Nanobody variants against the hydrogenase maturation factor HypC

HypC is a small bacterial protein involved in the maturation of nickel-iron hydrogenases. The site considered here spans a short helix, the neighboring strands and flanking loops that carry acidic side chains. All structures and binding outcomes here are computed predictions, not measured results.

Target sequence: MCLGIPGRIVKIDDFENEVATVDVCGIRRQINITCIVDPDHPVAACVGDWVLVHVGFAMSRIDEAQAQKTLKILTELGEAQAEMKTIFESTGQALA

Starting nanobody: QVQLVESGGGLVQPGGSLRLSCVASGFTSPNIIIPSYGWFRQAPGKEREGLSRILLFFGGKTSYSDSVKGRFTISRDNAKNTVYLQMNSLKPEDTAVYYCARREVLGGGVSSTLYWGQGTQVTVSS

The two are predicted to dock like this:
């Protein structure tokens, strides 16, 4: 149901509100991590976690191998979309 | 106006069971994105310990600390605005004040509010 982009939590910005900075392909954004904080995985333990990011929230933790595979697929999709845009320029259609 | 009230604590023998209740009232804000409830406990001289959590998002995902997993169960009765902690196979080391908490993540995700109940005493002793 929820689509997410892999990112890695690099620091905690607010322990009380459970806000962290995530790095998504070199771009840093603040996100809420409440969904991944658990009794055995407190806020401070989330630094270094790979997570699926959706609309400003960390939806789940994922392992690094899964994160890298997903990022590779998303990168390849973006390259394919850029190629399709070039093909469709003669028709006036644009792809993001 | 918001309130969390715990009940169901008491004295019980080792191996016994108790069910704690947490009745929530006054929580009506429309700007809540991720509401959740948690159970915590604090024994004298020790840090407050998180035991269990239920996220009301995604159909009520639950989680537990290793110290209570398999013995304690968190559940919710939405119609009664009540969250429960069923505690089985109780041990003397479970003796503590037990607290219910509710976290409300506000729109935008950068702010949240954590509400606490008053606590209920659980004593496990012969």
């Amino acid at each position: 149901m929820c689509l997410g982009i892999p990112g890695r939590i690099v620091k905690i910005d607010d322990f009380e509100n459970e806000v962290a900075t995530v790095d998504v392909c070199g771009i840093r954004r603040q996100i809420n991590i409440t969904c991944i904080v658990d009794p055995d995985h407190p806020v401070a333990a989330c630094v270094g976690d790979w997570v699926l990011v959706h609309v400003g929230f960390a939806m789940s933790r994922i392992d690094e191998a899964q994160a890298q595979k997903t990022l590779k697929i998303l990168t390849e999709l973006g390259e394919a979309q850029a190629e399709m845009k070039t093909i469709f320029e003669s028709t006036g259609q644009a792809l993001a | 106006q918001v309130q969390l009230v715990e009940s169901g604590g008491g004295l019980v023998q080792p191996g016994g069971s108790l069910r704690l209740s947490c009745v929530a009232s006054g929580f009506t804000s429309p700007n809540i994105i991720i509401p959740s409830y948690g159970w915590f406990r604090q024994a004298p001289g020790k840090e407050r310990e998180g035991l269990s959590r239920i996220l009301l998002f995604f159909g009520g995902k639950t989680s537990y600390s290793d110290s209570v997993k398999g013995r304690f169960t968190i559940s919710r009765d939405n119609a009664k605005n009540t969250v429960y902690l069923q505690m089985n196979s109780l041990k003397p080391e479970d003796t503590a004040v037990y607290y219910c908490a509710r976290r409300e993540v506000l729109g935008g995700g950068v702010s949240s509010t954590l509400y606490w109940g008053q606590g209920t005493q659980v004593t496990v002793s012969s």

Numbering runs sequentially along each chain, with no antibody scheme. At the start, binder I33, I34 and V105 lie against target F57, binder I34 and L55 cover target C35, and binder F58 meets target M59. Binder R53 hydrogen-bonds to the backbone around the helix and pairs with target D38, while binder R103 pairs with target E18. Each candidate is built on and compared with the best design so far, called the parent.

The first candidate combines K61R in CDR2 with G109Y in CDR3, and it ranks better. K61 only grazes target C35, whereas the arginine hydrogen-bonds to that residue's backbone and forms a salt bridge with target D38. Y109 gives up the glycine's backbone bond to target N32. Nearby, binder V110 settles against target V19, and binder S112 now bonds to the backbone of target N17 instead of its side chain. The broad guanidinium group is a plausible source of the gain, though the edits are not separated. Both pass into the new parent.

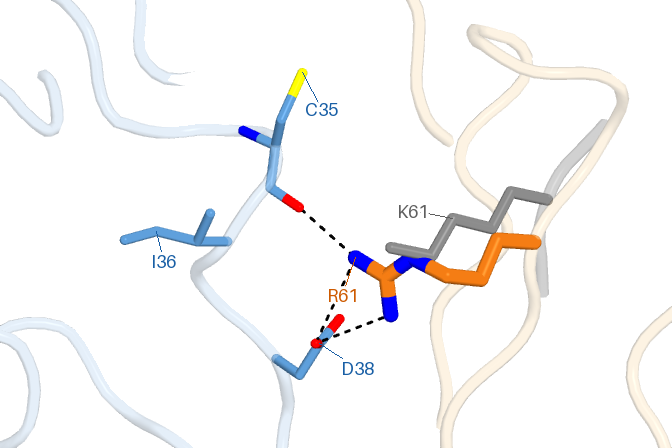
K61R beside target C35, I36 and D38, with the old side chain gray, the new one orange and target residues blue. Each close-up shows one of several predicted models, with close polar atoms joined by dashes; the text follows the consensus of the predictions, so the two can differ.

With R53E in CDR2 and V110F in CDR3, the modelled interface deteriorates sharply. In the parent, R53 bonds to the backbone of target T34, C35 and V37 and pairs with D38, while V110 nestles among target V19, Q30, I31 and N32. The variant cannot be placed reliably. Glutamate would presumably lose the backbone bonds and repel the aspartate, and phenylalanine may be too large for the valine's place.

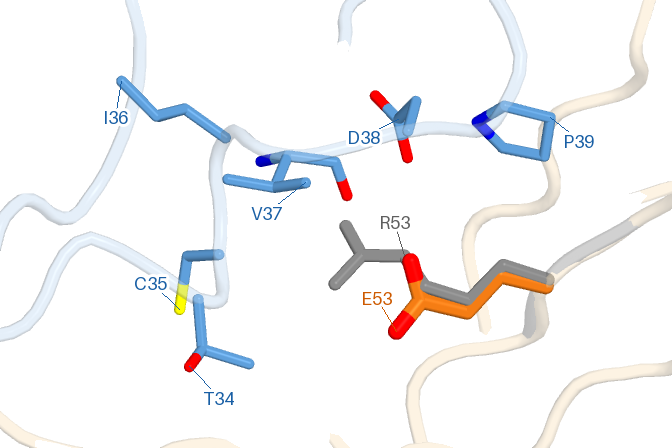
R53E overlaid on the parent's pose, with target residues T34 through P39.

R61H in CDR2, together with V105K and S112L in CDR3, is strongly disfavored by the calculation. No dependable pose emerges, so only the parent's contacts can guide us. Histidine is shorter than arginine and mostly neutral, a poor substitute beside target D38. Lysine puts a charge where valine rests on target N32, and leucine lacks the hydroxyl that bonds to the backbone of target N17. Any of these could contribute.

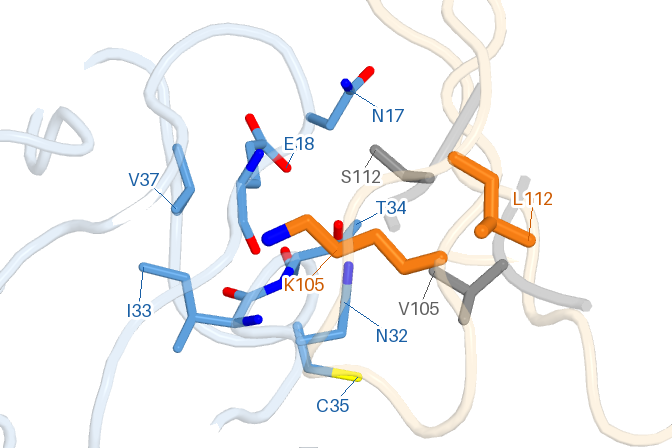
S112L and V105K in the parent's pose, near target N17, E18, N32 and T34.

A candidate carrying I34Y in CDR1 and L55V and R61S in CDR2 ranks far lower. All the original residues converge on target C35, with I34 also touching target F57. The new arrangement is uncertain, but a bulky ring alongside shortened side chains probably spoils the fit around the helix, and serine cannot keep the salt bridge to target D38.

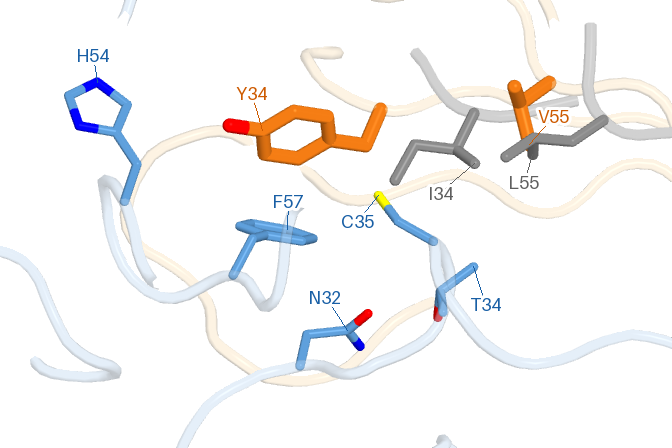
I34Y and L55V near target T34, C35, H54 and F57.

The CDR3 pair V105T and S112I is far inferior by the score. Threonine is about the size of valine but adds polarity at the contact with target N32. Isoleucine makes the opposite trade, replacing a hydroxyl bonded to target N17 with a branched hydrocarbon. Either mismatch might unsettle the loop, although there is no trustworthy model of the complex to show it.

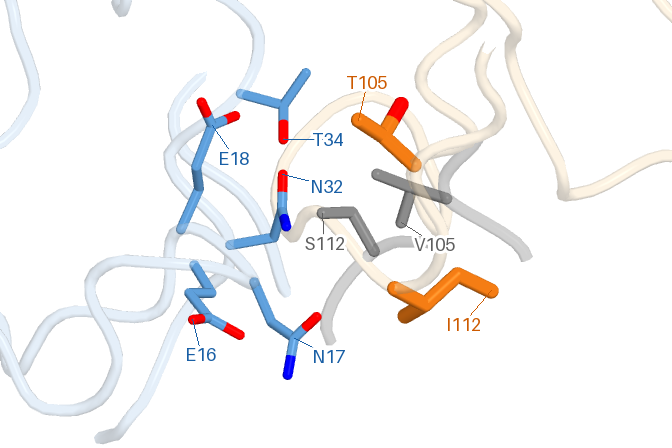
S112I and V105T superimposed on the parent's pose, with target N17, E18, N32 and T34.

Combining R53D and R61H in CDR2 with V110N in CDR3 ranks much worse. This removes both arginines that pair with target D38 and brings in a like charge. Asparagine also makes the valine's largely nonpolar contact with the target strands polar. The binder finds no convincing position, plausibly because charge pairing and packing suffer together.

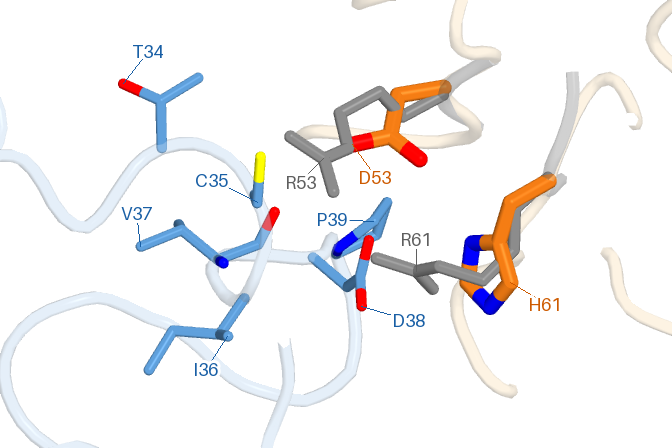
R53D and R61H set in the parent's pose, beside target residues T34 through P39.

P35L, a single edit in CDR1, is favored by the calculation. Neither the proline nor the leucine holds a consistent contact with the target, but neighboring binder I34 now also reaches target T34. The benefit may therefore be indirect, with the loop settling more comfortably once proline no longer constrains its backbone. This candidate becomes the parent.

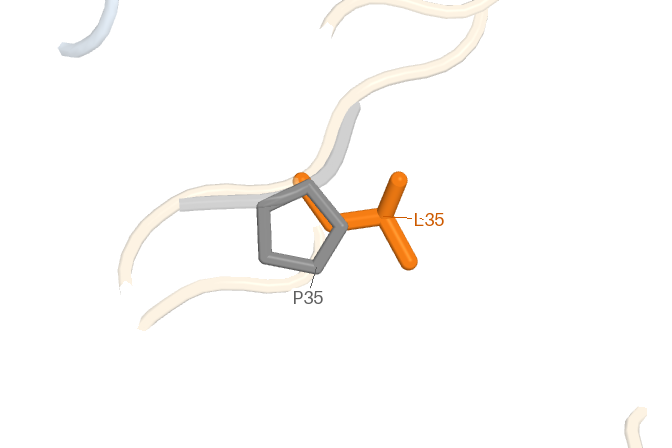
P35L, with no target residue near enough to draw.

Y109E in CDR3 leaves the ranking about level, and the parent stays. Neither side chain engages the target steadily. That an aromatic ring can give way to an acid suggests the tyrosine itself adds little, which points toward K61R as the useful part of the first candidate without proving it.

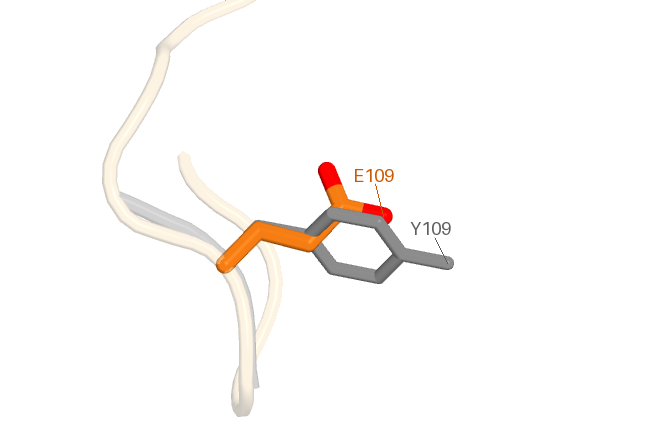
Y109E, with no target residue within drawing distance.

When R53W in CDR2 joins S111Y and S112R in CDR3, the candidate ranks far lower. Tryptophan keeps the contact with target P39 but loses the arginine's backbone hydrogen bonds and its salt bridge to target D38. Y111 lies against target N17 and V19, and R112 pairs with target E18 while giving up the serine's bonds to N17. The new contacts look reasonable, yet they apparently cannot make up for the lost polar network.

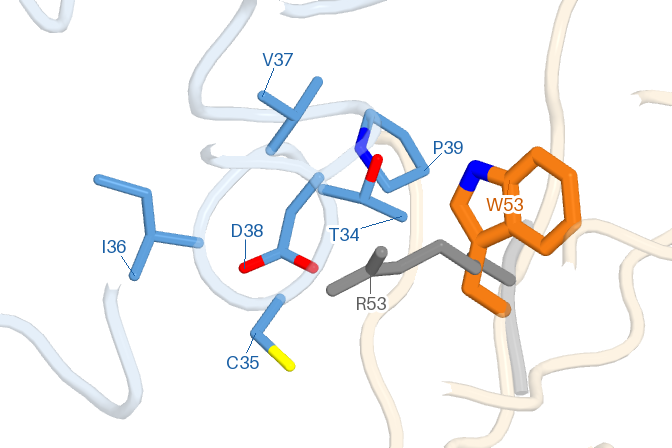
R53W beside target residues T34 through P39.

I34V in CDR1 with S111T in CDR3 is roughly equivalent by the score. Valine touches the same target residues as isoleucine, namely T34, C35 and F57, and threonine rests on target N17, which serine only brushes. These conservative edits seem to preserve the fit, and neither is carried forward.

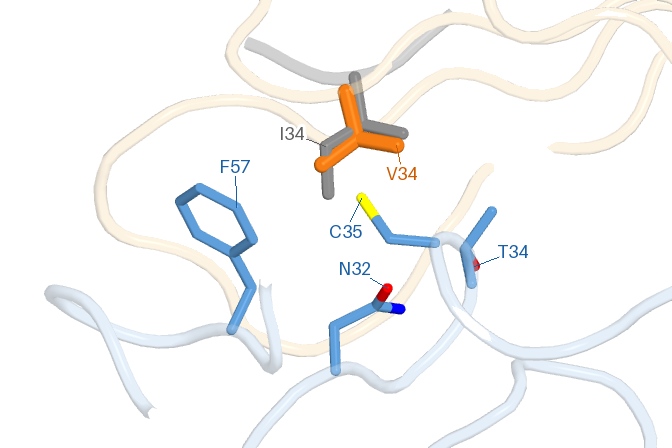
I34V with target N32, T34, C35 and F57.

The combination of I34Y, R53G and S112H, spanning all three CDRs, is heavily disfavored by the calculation. Glycine removes the side chain that grips the target helix and D38, tyrosine may crowd target C35 and F57, and histidine is unlikely to reproduce serine's close approach to target N17. With the variant's placement unresolved, these remain inferences from the parent.

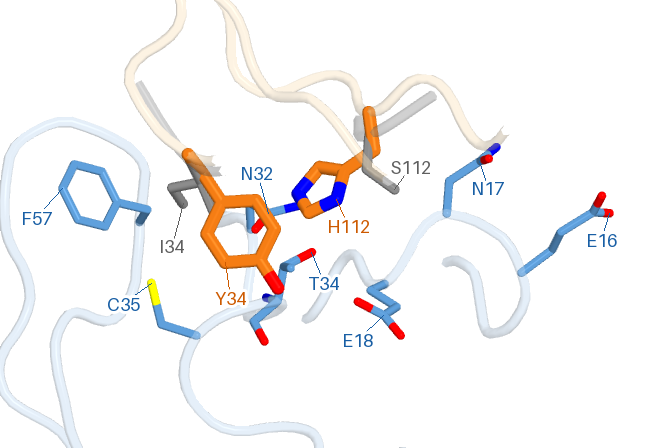
S112H and I34Y mapped onto the parent's pose, near target N17, T34, C35 and F57.

With S29D and S36A in CDR1 and V105T in CDR3, the modelled interface deteriorates greatly. Position 29 has no stable target contact before or after, and S36 only skims target T34. T105 loses the valine's packing against target N32 and merely grazes target F57. CDR1 also shifts, with L35 taking up target T34 and F57 as I33 and I34 lose contacts. V105T is a natural suspect, having appeared in another poor candidate, but it is not tested alone.

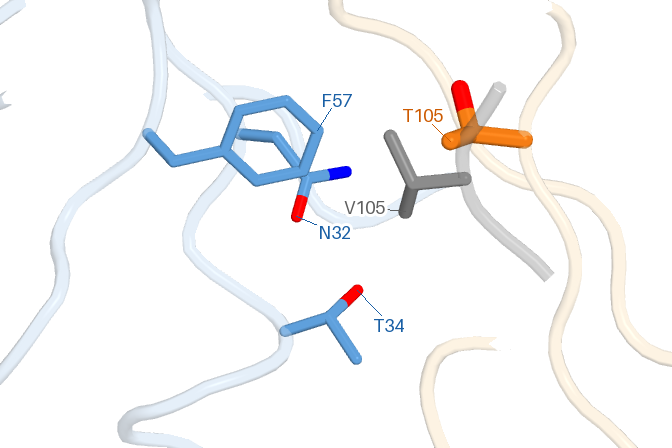
V105T near target N32, T34 and F57.

G107R in CDR3 makes no appreciable difference to the rank. Neither glycine nor arginine has a lasting contact with HypC, so this part of the loop probably has room for a long, charged side chain. The parent is retained.

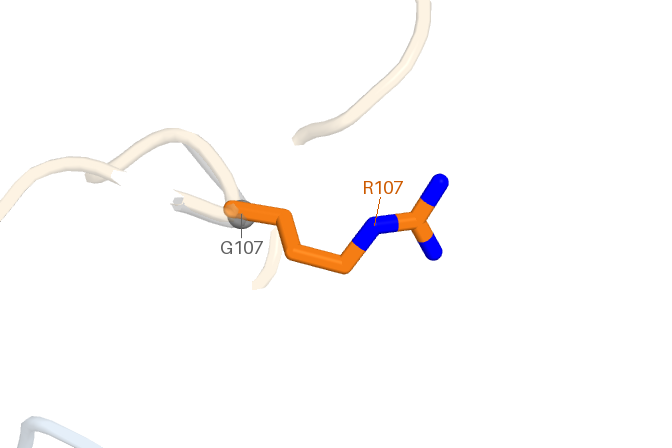
G107R, with no target residue close enough to show.

F58G in CDR2 ranks worse. Although F58 meets target M59 in the starting design, it has no steady contact in the current parent, and neither does the glycine. Elsewhere, binder L35 again takes over contacts from I33 and I34, and framework D66 comes near the like-charged target D40. The effect may be indirect, since contacts at the edited position do not explain it.

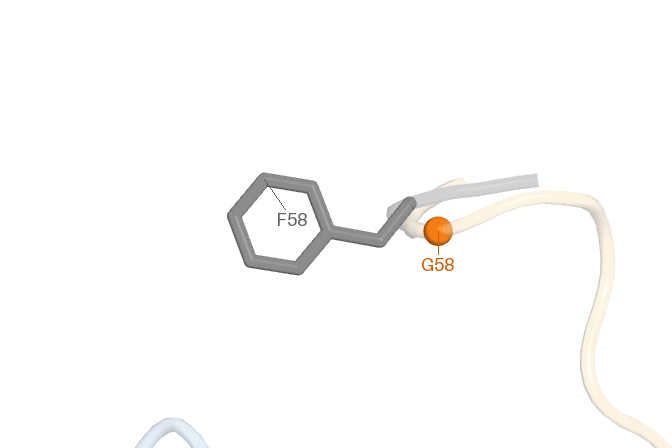
F58G, with no target residue in drawing range.

The CDR3 set R103N, V105Y and S112K is far inferior by the score. Asparagine loses the arginine's salt bridge with target E18 and its bond to the backbone of target E16. Y105 adds hydrogen bonds to target N17 and E18, and K112 reaches the E16 backbone but drops the serine's bonds to the N17 backbone. These replacements seem not to compensate for what is lost, and the parent stands.

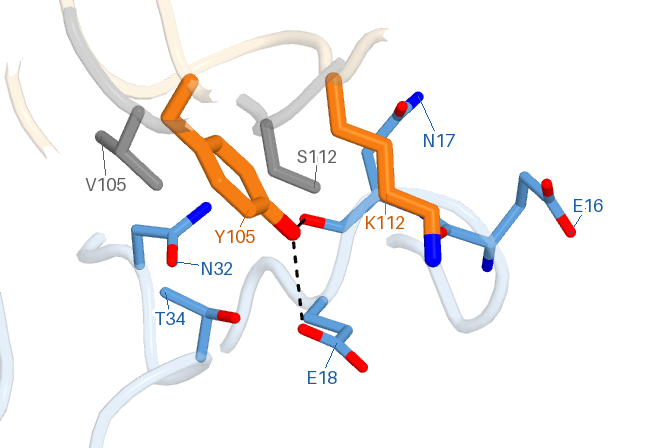
V105Y and S112K near target E16, N17, E18, N32 and T34.

Taken together, F58G and G60E in CDR2 and G107R in CDR3 rank higher, and all three are kept. G58 lightly touches target M59, while E60 and R107 make no persistent contact. Binder F57 gains packing against target M59, and binder L35 moves onto target T34 and F57 at the expense of binder I33 and I34. That CDR1 shift also occurs in lower-ranked candidates, so it cannot explain the gain by itself. Since F58G alone ranks worse and G107R alone is neutral, G60E or an interplay among the edits seems responsible, by a route the contacts leave unclear.

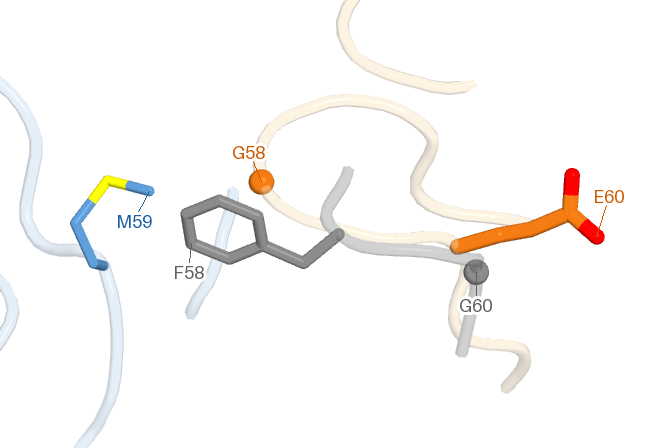
F58G and G60E near target M59.

The best design overall carries P35L, F58G, G60E, K61R, G107R and G109Y. It ranks far better than the start, and its interface is predicted with confidence.

Final nanobody: QVQLVESGGGLVQPGGSLRLSCVASGFTSPNIIILSYGWFRQAPGKEREGLSRILLFGGERTSYSDSVKGRFTISRDNAKNTVYLQMNSLKPEDTAVYYCARREVLRGYVSSTLYWGQGTQVTVSS

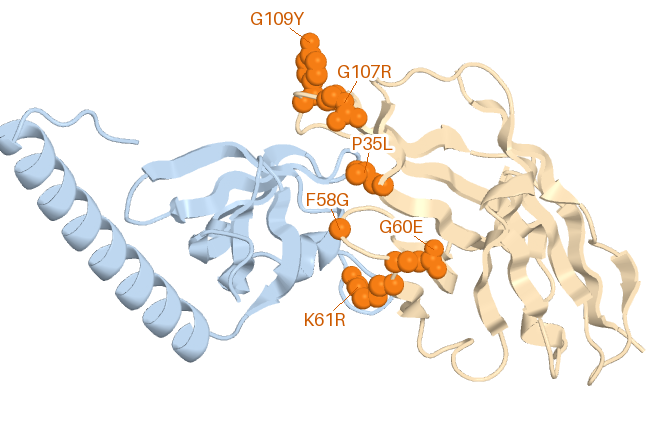
The whole final complex, with the target pale blue, the binder pale orange and the side chains that differ from the start as orange spheres.

Against this face of HypC, the predictions favor arginines at binder positions 53 and 61, each bonding to the helix backbone and pairing with target D38, supported by binder S63. Binder R103 and K69 answer target E18 and D40 with further positive charge. Nonpolar binder residues L35, L55, F57 and V105 cover the patch formed by target T34, C35, F57 and M59. Along the strands, the favored designs keep a compact valine at binder 110 against target I31 and N32, and a small hydroxyl at binder 112 for the backbone of target N17.

The calculation argues against replacing the interface arginines, especially with an acid near target D38, and against tyrosine at binder 34, polar or bulky residues at 105 and 110, and larger side chains at 112. These cautions come from combined edits, so their individual weights are uncertain. Binder positions 107 and 109 appear more permissive, as do conservative edits at 34 and 111.